# A minibinder for a muramoyltetrapeptide carboxypeptidase domain protein

A phenylalanine, the only aromatic residue of the site, lay on a strand near the end of the target, a muramoyltetrapeptide carboxypeptidase domain protein from Anaeroglobus geminatus. An 83-residue minibinder paired its own strand 7 with this strand through backbone hydrogen bonds.

Target sequence: MPEGCKLTALIPGTATGILAGGNLSIIASLAGTPYALQGKGKILVLEDVNEPSYKIDRMLNQLWQSGLLQDVEAIAYGNFINCPADPGDFTTEEILAYYAALAGKPAIKGLPVGHGTENATLPLGTKALLQSDKENATLAFIEPALHT

Starting binder: RYLKIDNGREYVSLDGGELTVEVLGEEFVADEDDDDVVFDARMEYDEDDDTVYVVLNVTFRDEDGRPRRVWIATNATNVELER

All structures were computed, and each verdict rests on a predicted interface score, with no affinity measured. Every mutant was made from the baseline, the best design so far. Residues are the binder's unless assigned to the target.

(1) The first mutant combined N7V, L24A and F60D. N7 on strand 1 had hydrogen-bonded to target Q131 and T138, loop residue L24 had covered target K127, A128, L129 and F141, and F60 had grazed target I142. Predicted affinity decreased. A24 reached only target T16 and K127, while V7 and D60 found no lasting partner. Lost leucine packing may have contributed.

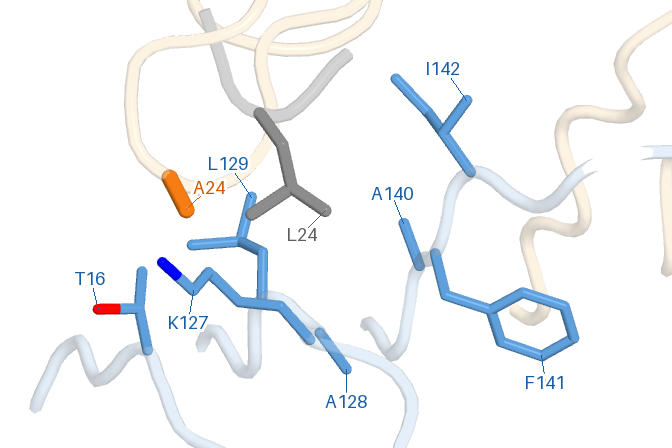
L24A near target K127, A128, L129 and F141, with the old side chain gray, the new one orange and target residues blue. Only one of the repeated predictions is pictured each time, with dashes for its possible hydrogen bonds; some don't hold up in repeat predictions, and the text doesn't count them.

(2) N7V was next paired with R9D, replacing the hydrogen-bonding asparagine and a loop arginine that had rested on target T14 and Q131. The mutant was superior by the score and became the baseline. V7 lay against target T138 and hydrogen-bonded through its backbone to target Q131, which D9 only brushed. Either mutation could have been responsible.

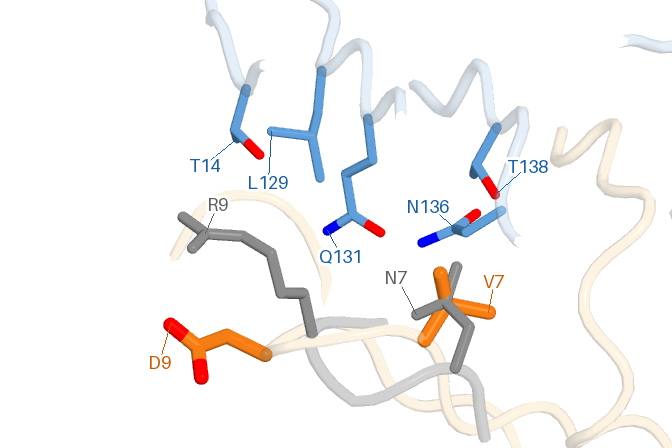
N7V and R9D beside target T14, Q131 and T138.

(3) Y53F removed the hydroxyl from a strand 6 ring lying on target L7 and P112, and A73I enlarged a strand 7 residue paired with target L139. Computed binding went down. Both kept those partners, and I73 added target L111 and P112, but P67 lost its backbone bond to target A145. The extra bulk may have strained the strand pairing.

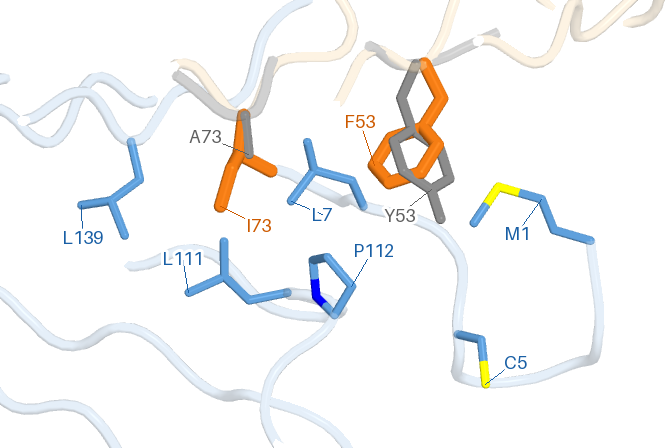
A73I and Y53F with target L7, L111, P112 and L139.

(4) M43W changed a strand 5 residue with no steady contact, while W71M replaced the strand 7 tryptophan seated on target L122, L139 and F141. Predicted affinity was lower. M71 retained the same partners and W43 gained none, so the contacts leave the result unexplained. A broad, rigid ring may fill this hydrophobic patch better than a flexible chain.

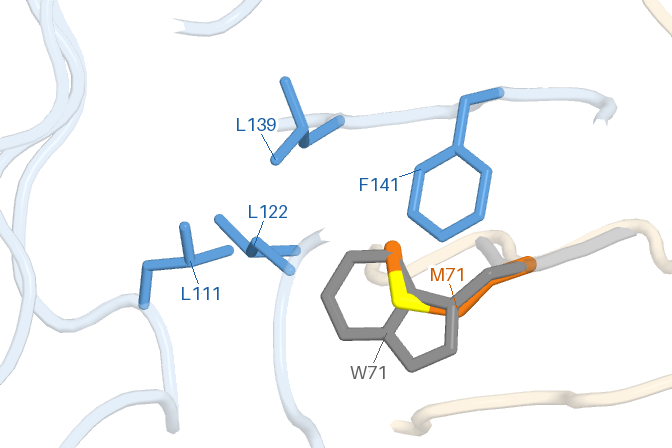
W71M against target L122, L139 and F141.

(5) Y53F, at the ring over target L7 and P112, was combined with T77P, at a loop position without a regular partner. Predicted affinity was essentially unchanged, and the baseline was kept. F53 held both contacts and P77 made none, suggesting that the tyrosine hydroxyl was dispensable.

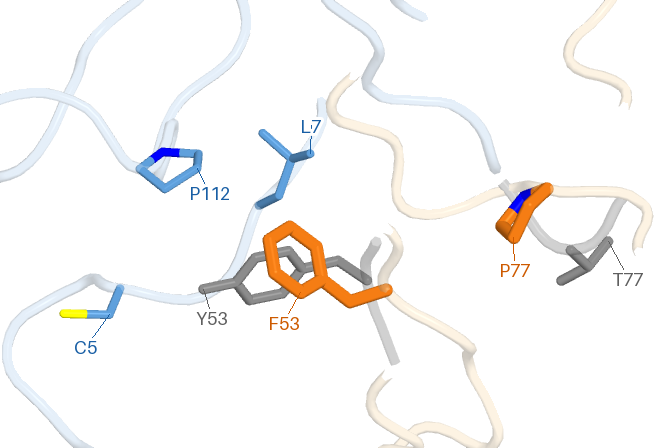
Y53F and T77P, shown with target C5, L7 and P112.

(6) This mutant carried G8R, Y53N and I72V. G8 had skimmed target Q131, Y53 had covered target L7 and P112, and I72 had met target A140. It was inferior by the score. V72 kept its partner, but R8 and N53 made only glancing contacts. Exchanging a ring for a small amide on a nonpolar surface was a likely cost.

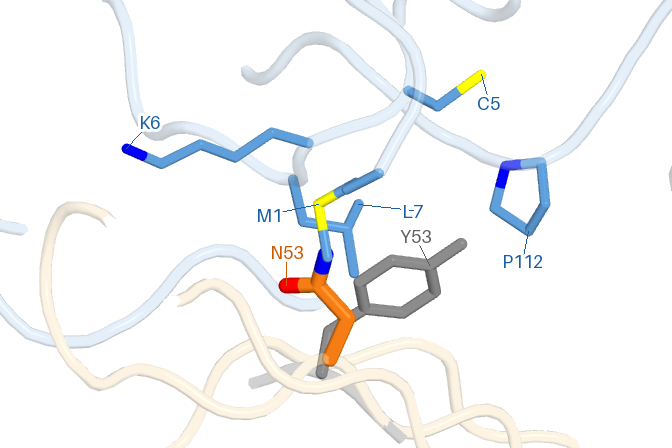
Y53N near target M1, C5, K6, L7 and P112.

(7) E10R, P67V and A73V altered residues that had, respectively, touched target L129, paired with target A145 and paired with target L139. Computed binding went down sharply. R10 gained a hydrogen bond to target Q131 and V73 reached target L7, L111 and P112, but V67 lost the backbone bond. A loosened strand end and crowding at position 73 were both plausible causes.

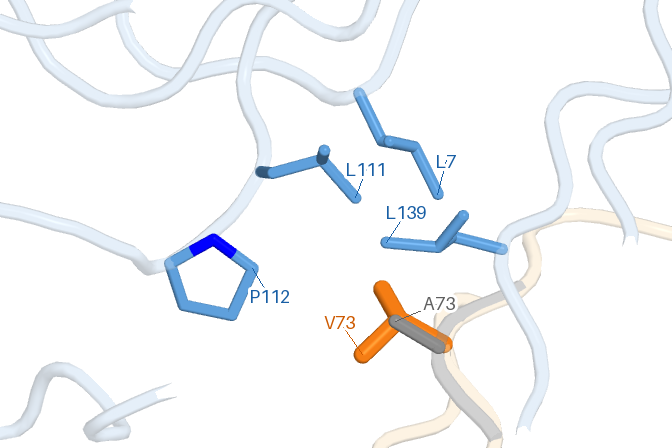
A73V among target L7, L111, P112 and L139.

(8) D46W and R68Y put aromatic rings where D46 had lightly touched target K6 and R68 had skirted target I142, E143 and A145. Predicted affinity was much lower. W46 lay on target C5 and K6, and Y68 on target I142 and P144. The added packing does not explain the drop, though losing charges complementary to target K6 and E143 might.

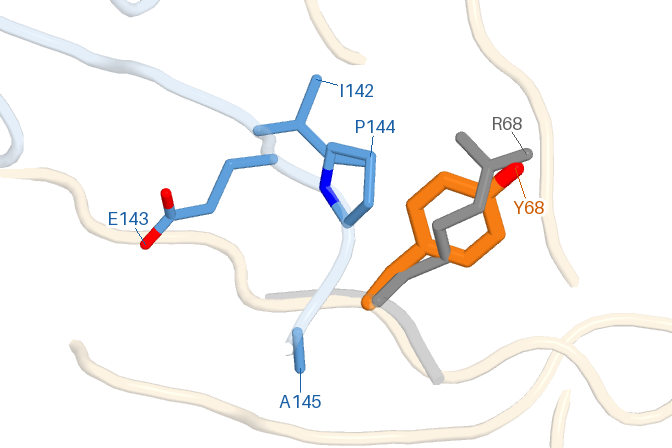
R68Y beside target I142, E143, P144 and A145.

(9) D9N neutralized the loop residue that brushed target Q131, and V55L lengthened a strand 6 residue at the fringe of target P112. Predicted affinity decreased. N9 kept its faint contact and L55 had no steady one, differences too small to give a clear reason.

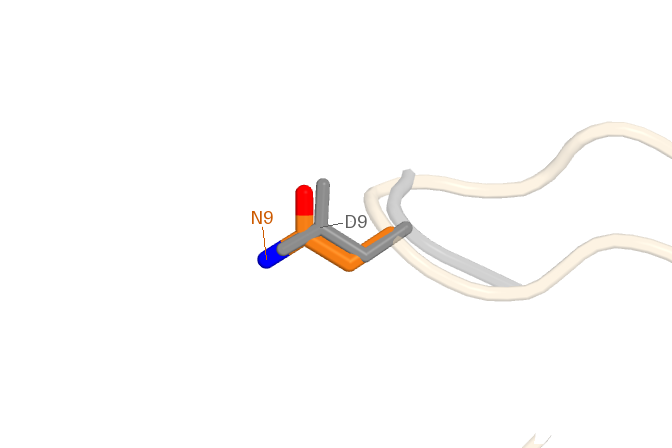
D9N, with no target residue near enough to be drawn.

(10) Y53N shrank the side chain on target L7 and P112, while A73M extended the alanine paired with target L139. By the score, the mutant was inferior. M73 took over the ring's partners, and N53 hydrogen-bonded to the backbone of target L7. Methionine reaching from strand 7 was apparently no substitute for the ring.

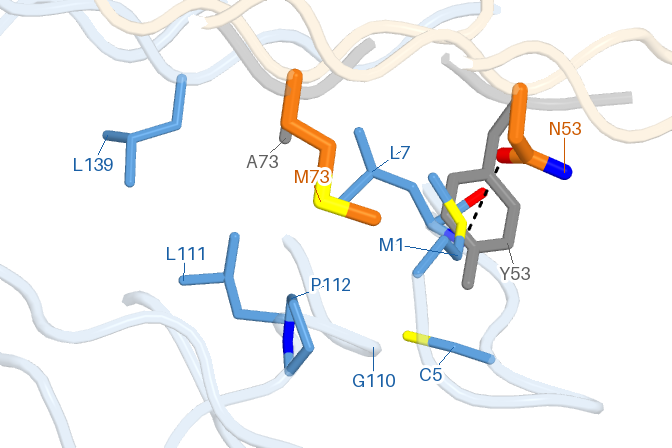
A73M and Y53N with target L7, P112 and L139.

(11) E10R was tried with V70I and A76E. E10 had leaned on target L129 and V70 on target I142, while A76 had grazed target E135 and N136. A large decrease in predicted affinity followed. R10 and I70 kept their packing, and R10 and E76 hydrogen-bonded to target Q131 and N136, respectively. These contacts reveal no cause, although E76 may have been repelled by target E135.

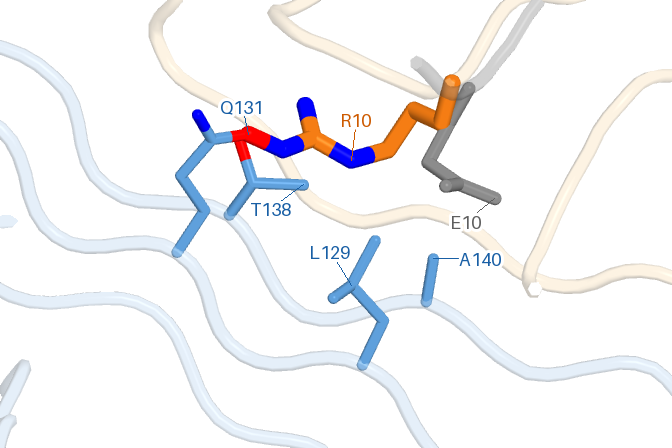
E10R near target L129, Q131, T138 and A140.

(12) Y53F, over target L7 and P112, was joined by N75Q on strand 7, where the asparagine had hydrogen-bonded to the backbone of target L7 and A137. Computed binding went up, and both mutations entered the baseline. Q75 kept the bond to target L7 and the strand pairing, gave up the side-chain bond to target A137, and reached target K6. Since Y53F had appeared neutral in mutant 5, the longer amide may have helped, though it was not tested alone.

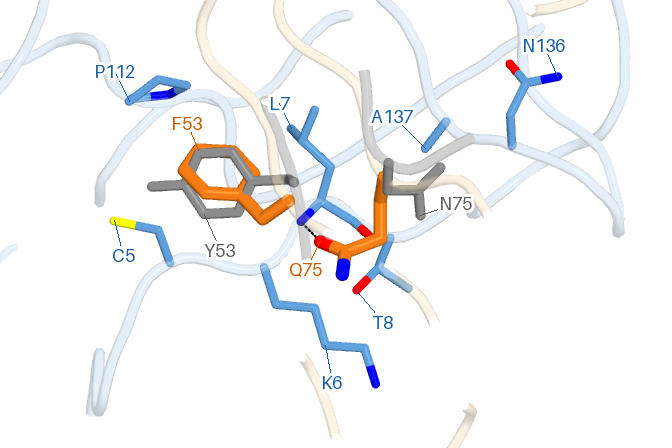
N75Q and Y53F with target K6, L7, P112 and A137.

(13) E10L, M43W and A76S came together. E10 on strand 2 had touched target L129, M43 had lacked a steady partner, and A76 had rested on target N136. Predicted affinity was higher, making this the new baseline. L10 settled on target A140, S76 added a hydrogen bond to the backbone of target E135, and W43 stayed unengaged. Nonpolar packing and a well-placed hydroxyl could each have helped.

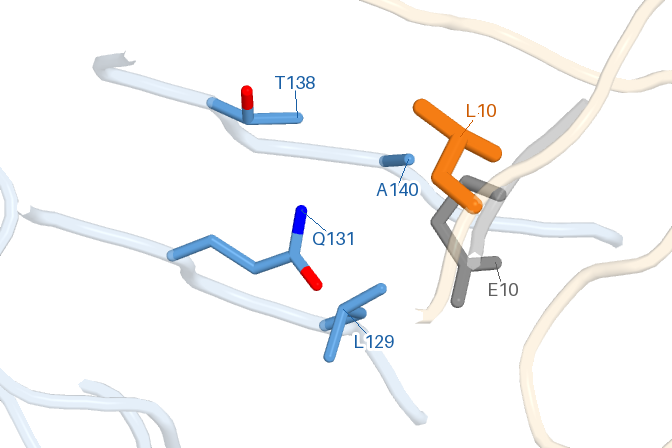
E10L beside target L129 and A140.

(14) V70I, W71E and T74V all fell on strand 7. V70 had met target I142, W71 had spanned target L111, A120, L122 and F141, and T74 had hydrogen-bonded to target T138. The mutant was far inferior by the score. I70 kept its contact, but V74 lost the hydrogen bond, and E71 retained only target F141 while approaching target E143. Lost hydrophobic burial and charge repulsion probably compounded the missing bond.

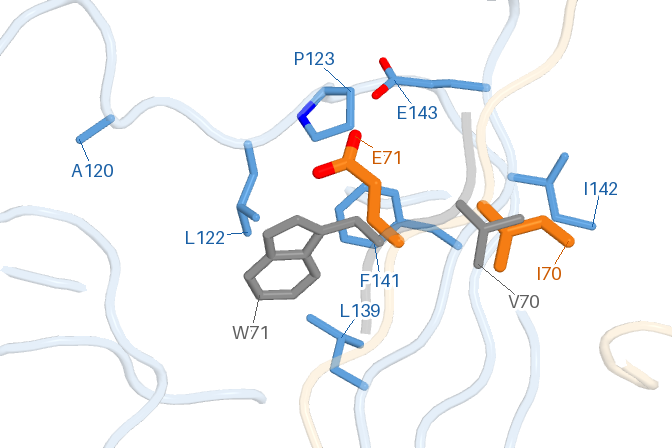
W71E and V70I with target L122, F141, I142 and E143.

(15) The mutations were E26V, D49E and S76D. E26 had brushed target I142, D49 had formed a salt bridge with target K6, and S76 had bonded to the backbone of target E135. Computed binding went down. V26 pressed on target I142 and E49 preserved the bridge, but D76 bonded to target N136 instead. An acid near target E135 may again have been unfavorable, although V23 and F28 also lost contact with target I142.

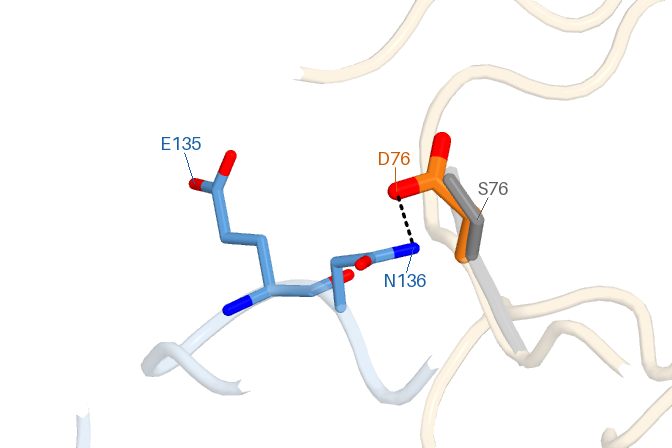
S76D next to target E135 and N136.

(16) F53I replaced a ring that now contacted target M1, C5, K6, L7 and P112, and S76V replaced the serine bonded to target E135. Predicted affinity decreased steeply. I53 touched only target M1, while V76 stayed on target N136 without the hydrogen bond. Both the shorter reach and the missing hydroxyl probably mattered.

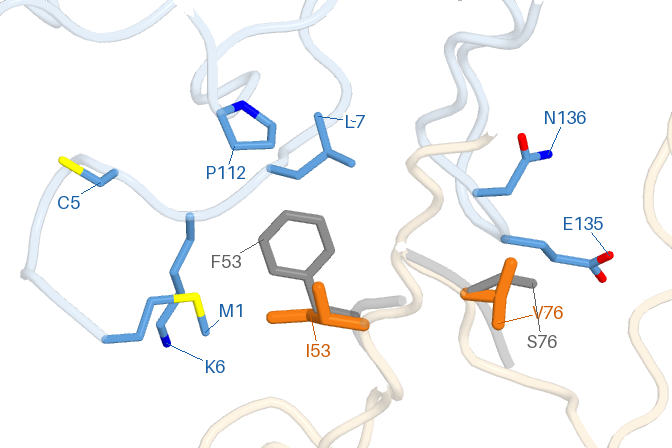
F53I and S76V with target M1, L7, P112, E135 and N136.

(17) L10F, F53L and T74G changed the leucine on target A140, the ring between the target's N-terminal loop and target P112, and the threonine bonded to target T138. Predicted affinity was far lower. F10 added target L129, but L53 lost target K6 and P112, and G74 made only marginal contact. Glycine, a poor strand former, may also have loosened strand 7.

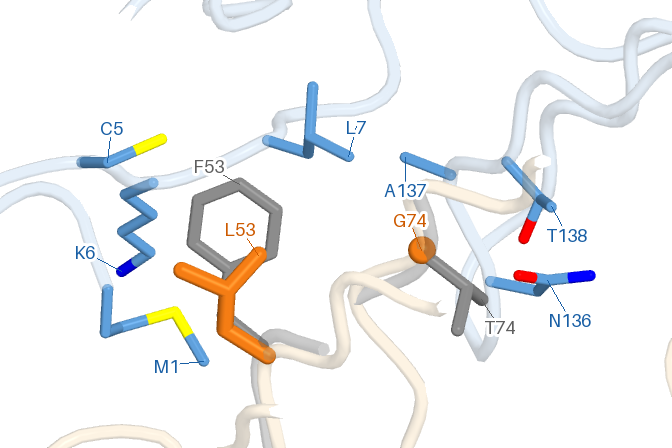
F53L and T74G near target M1, C5, L7 and T138.

(18) L24M changed the loop leucine on target T16, K127, A128 and L129, and R68L changed the arginine on target I142. This mutant was inferior by the score. M24 extended to target F141 and I142 and L68 kept its partner, while L10 left target A140. The contacts give no clear explanation, but as in mutant 8, a positive charge near target E143 had been removed.

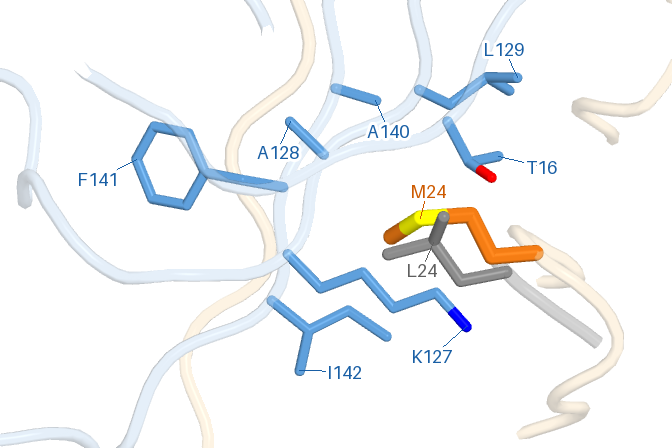
L24M among target T16, K127, L129, F141 and I142.

Mutant 13 was the best design overall, carrying N7V, R9D, E10L, M43W, Y53F, N75Q and A76S. Its predicted affinity was far higher than that of the starting binder, and its interface was modelled with confidence.

Final binder: RYLKIDVGDLYVSLDGGELTVEVLGEEFVADEDDDDVVFDARWEYDEDDDTVFVVLNVTFRDEDGRPRRVWIATQSTNVELER

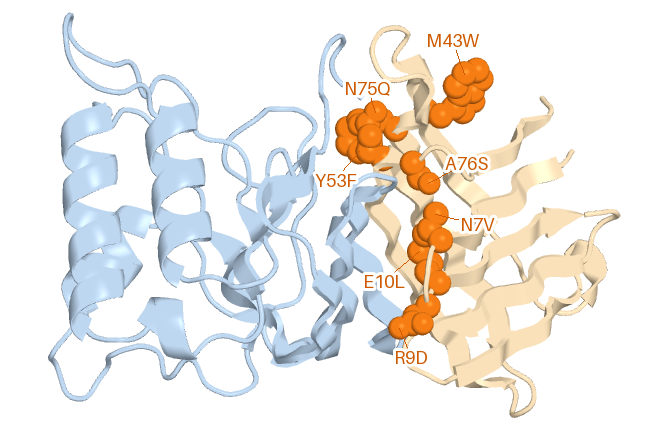
The whole final complex, with the target pale blue, the binder pale orange and side chains that differ from the start as orange spheres.

The predictions favored a binder strand whose positions 67, 69, 71, 73 and 75 paired with the backbone of target A145, E143, F141, L139 and A137. Along it, they favored tryptophan at 71 over the hydrophobic patch around target F141, a small alanine at 73, and neutral hydrogen-bonding side chains at 74 to 76, namely threonine, glutamine and serine. An aromatic ring at 53 covered the target's N-terminal loop and target P112. On the other flank, leucines at 10 and 24 supplied nonpolar packing, and V23, F28 and V70 surrounded target I142. At the rim, D46 and D49 complemented target K6, and R69 complemented target E143.

Because mutations came in groups, the cautions are inferences. The predictions disfavored designs with a nonaromatic residue at 53 or 71, a larger one at 73, no hydroxyl at 74, an acid at 76, arginine at 10, or an uncharged replacement for R68. Added contacts often accompanied lower predicted affinity, so the favored course was to preserve strand pairing, aromatic packing and complementary charge before adding bulk.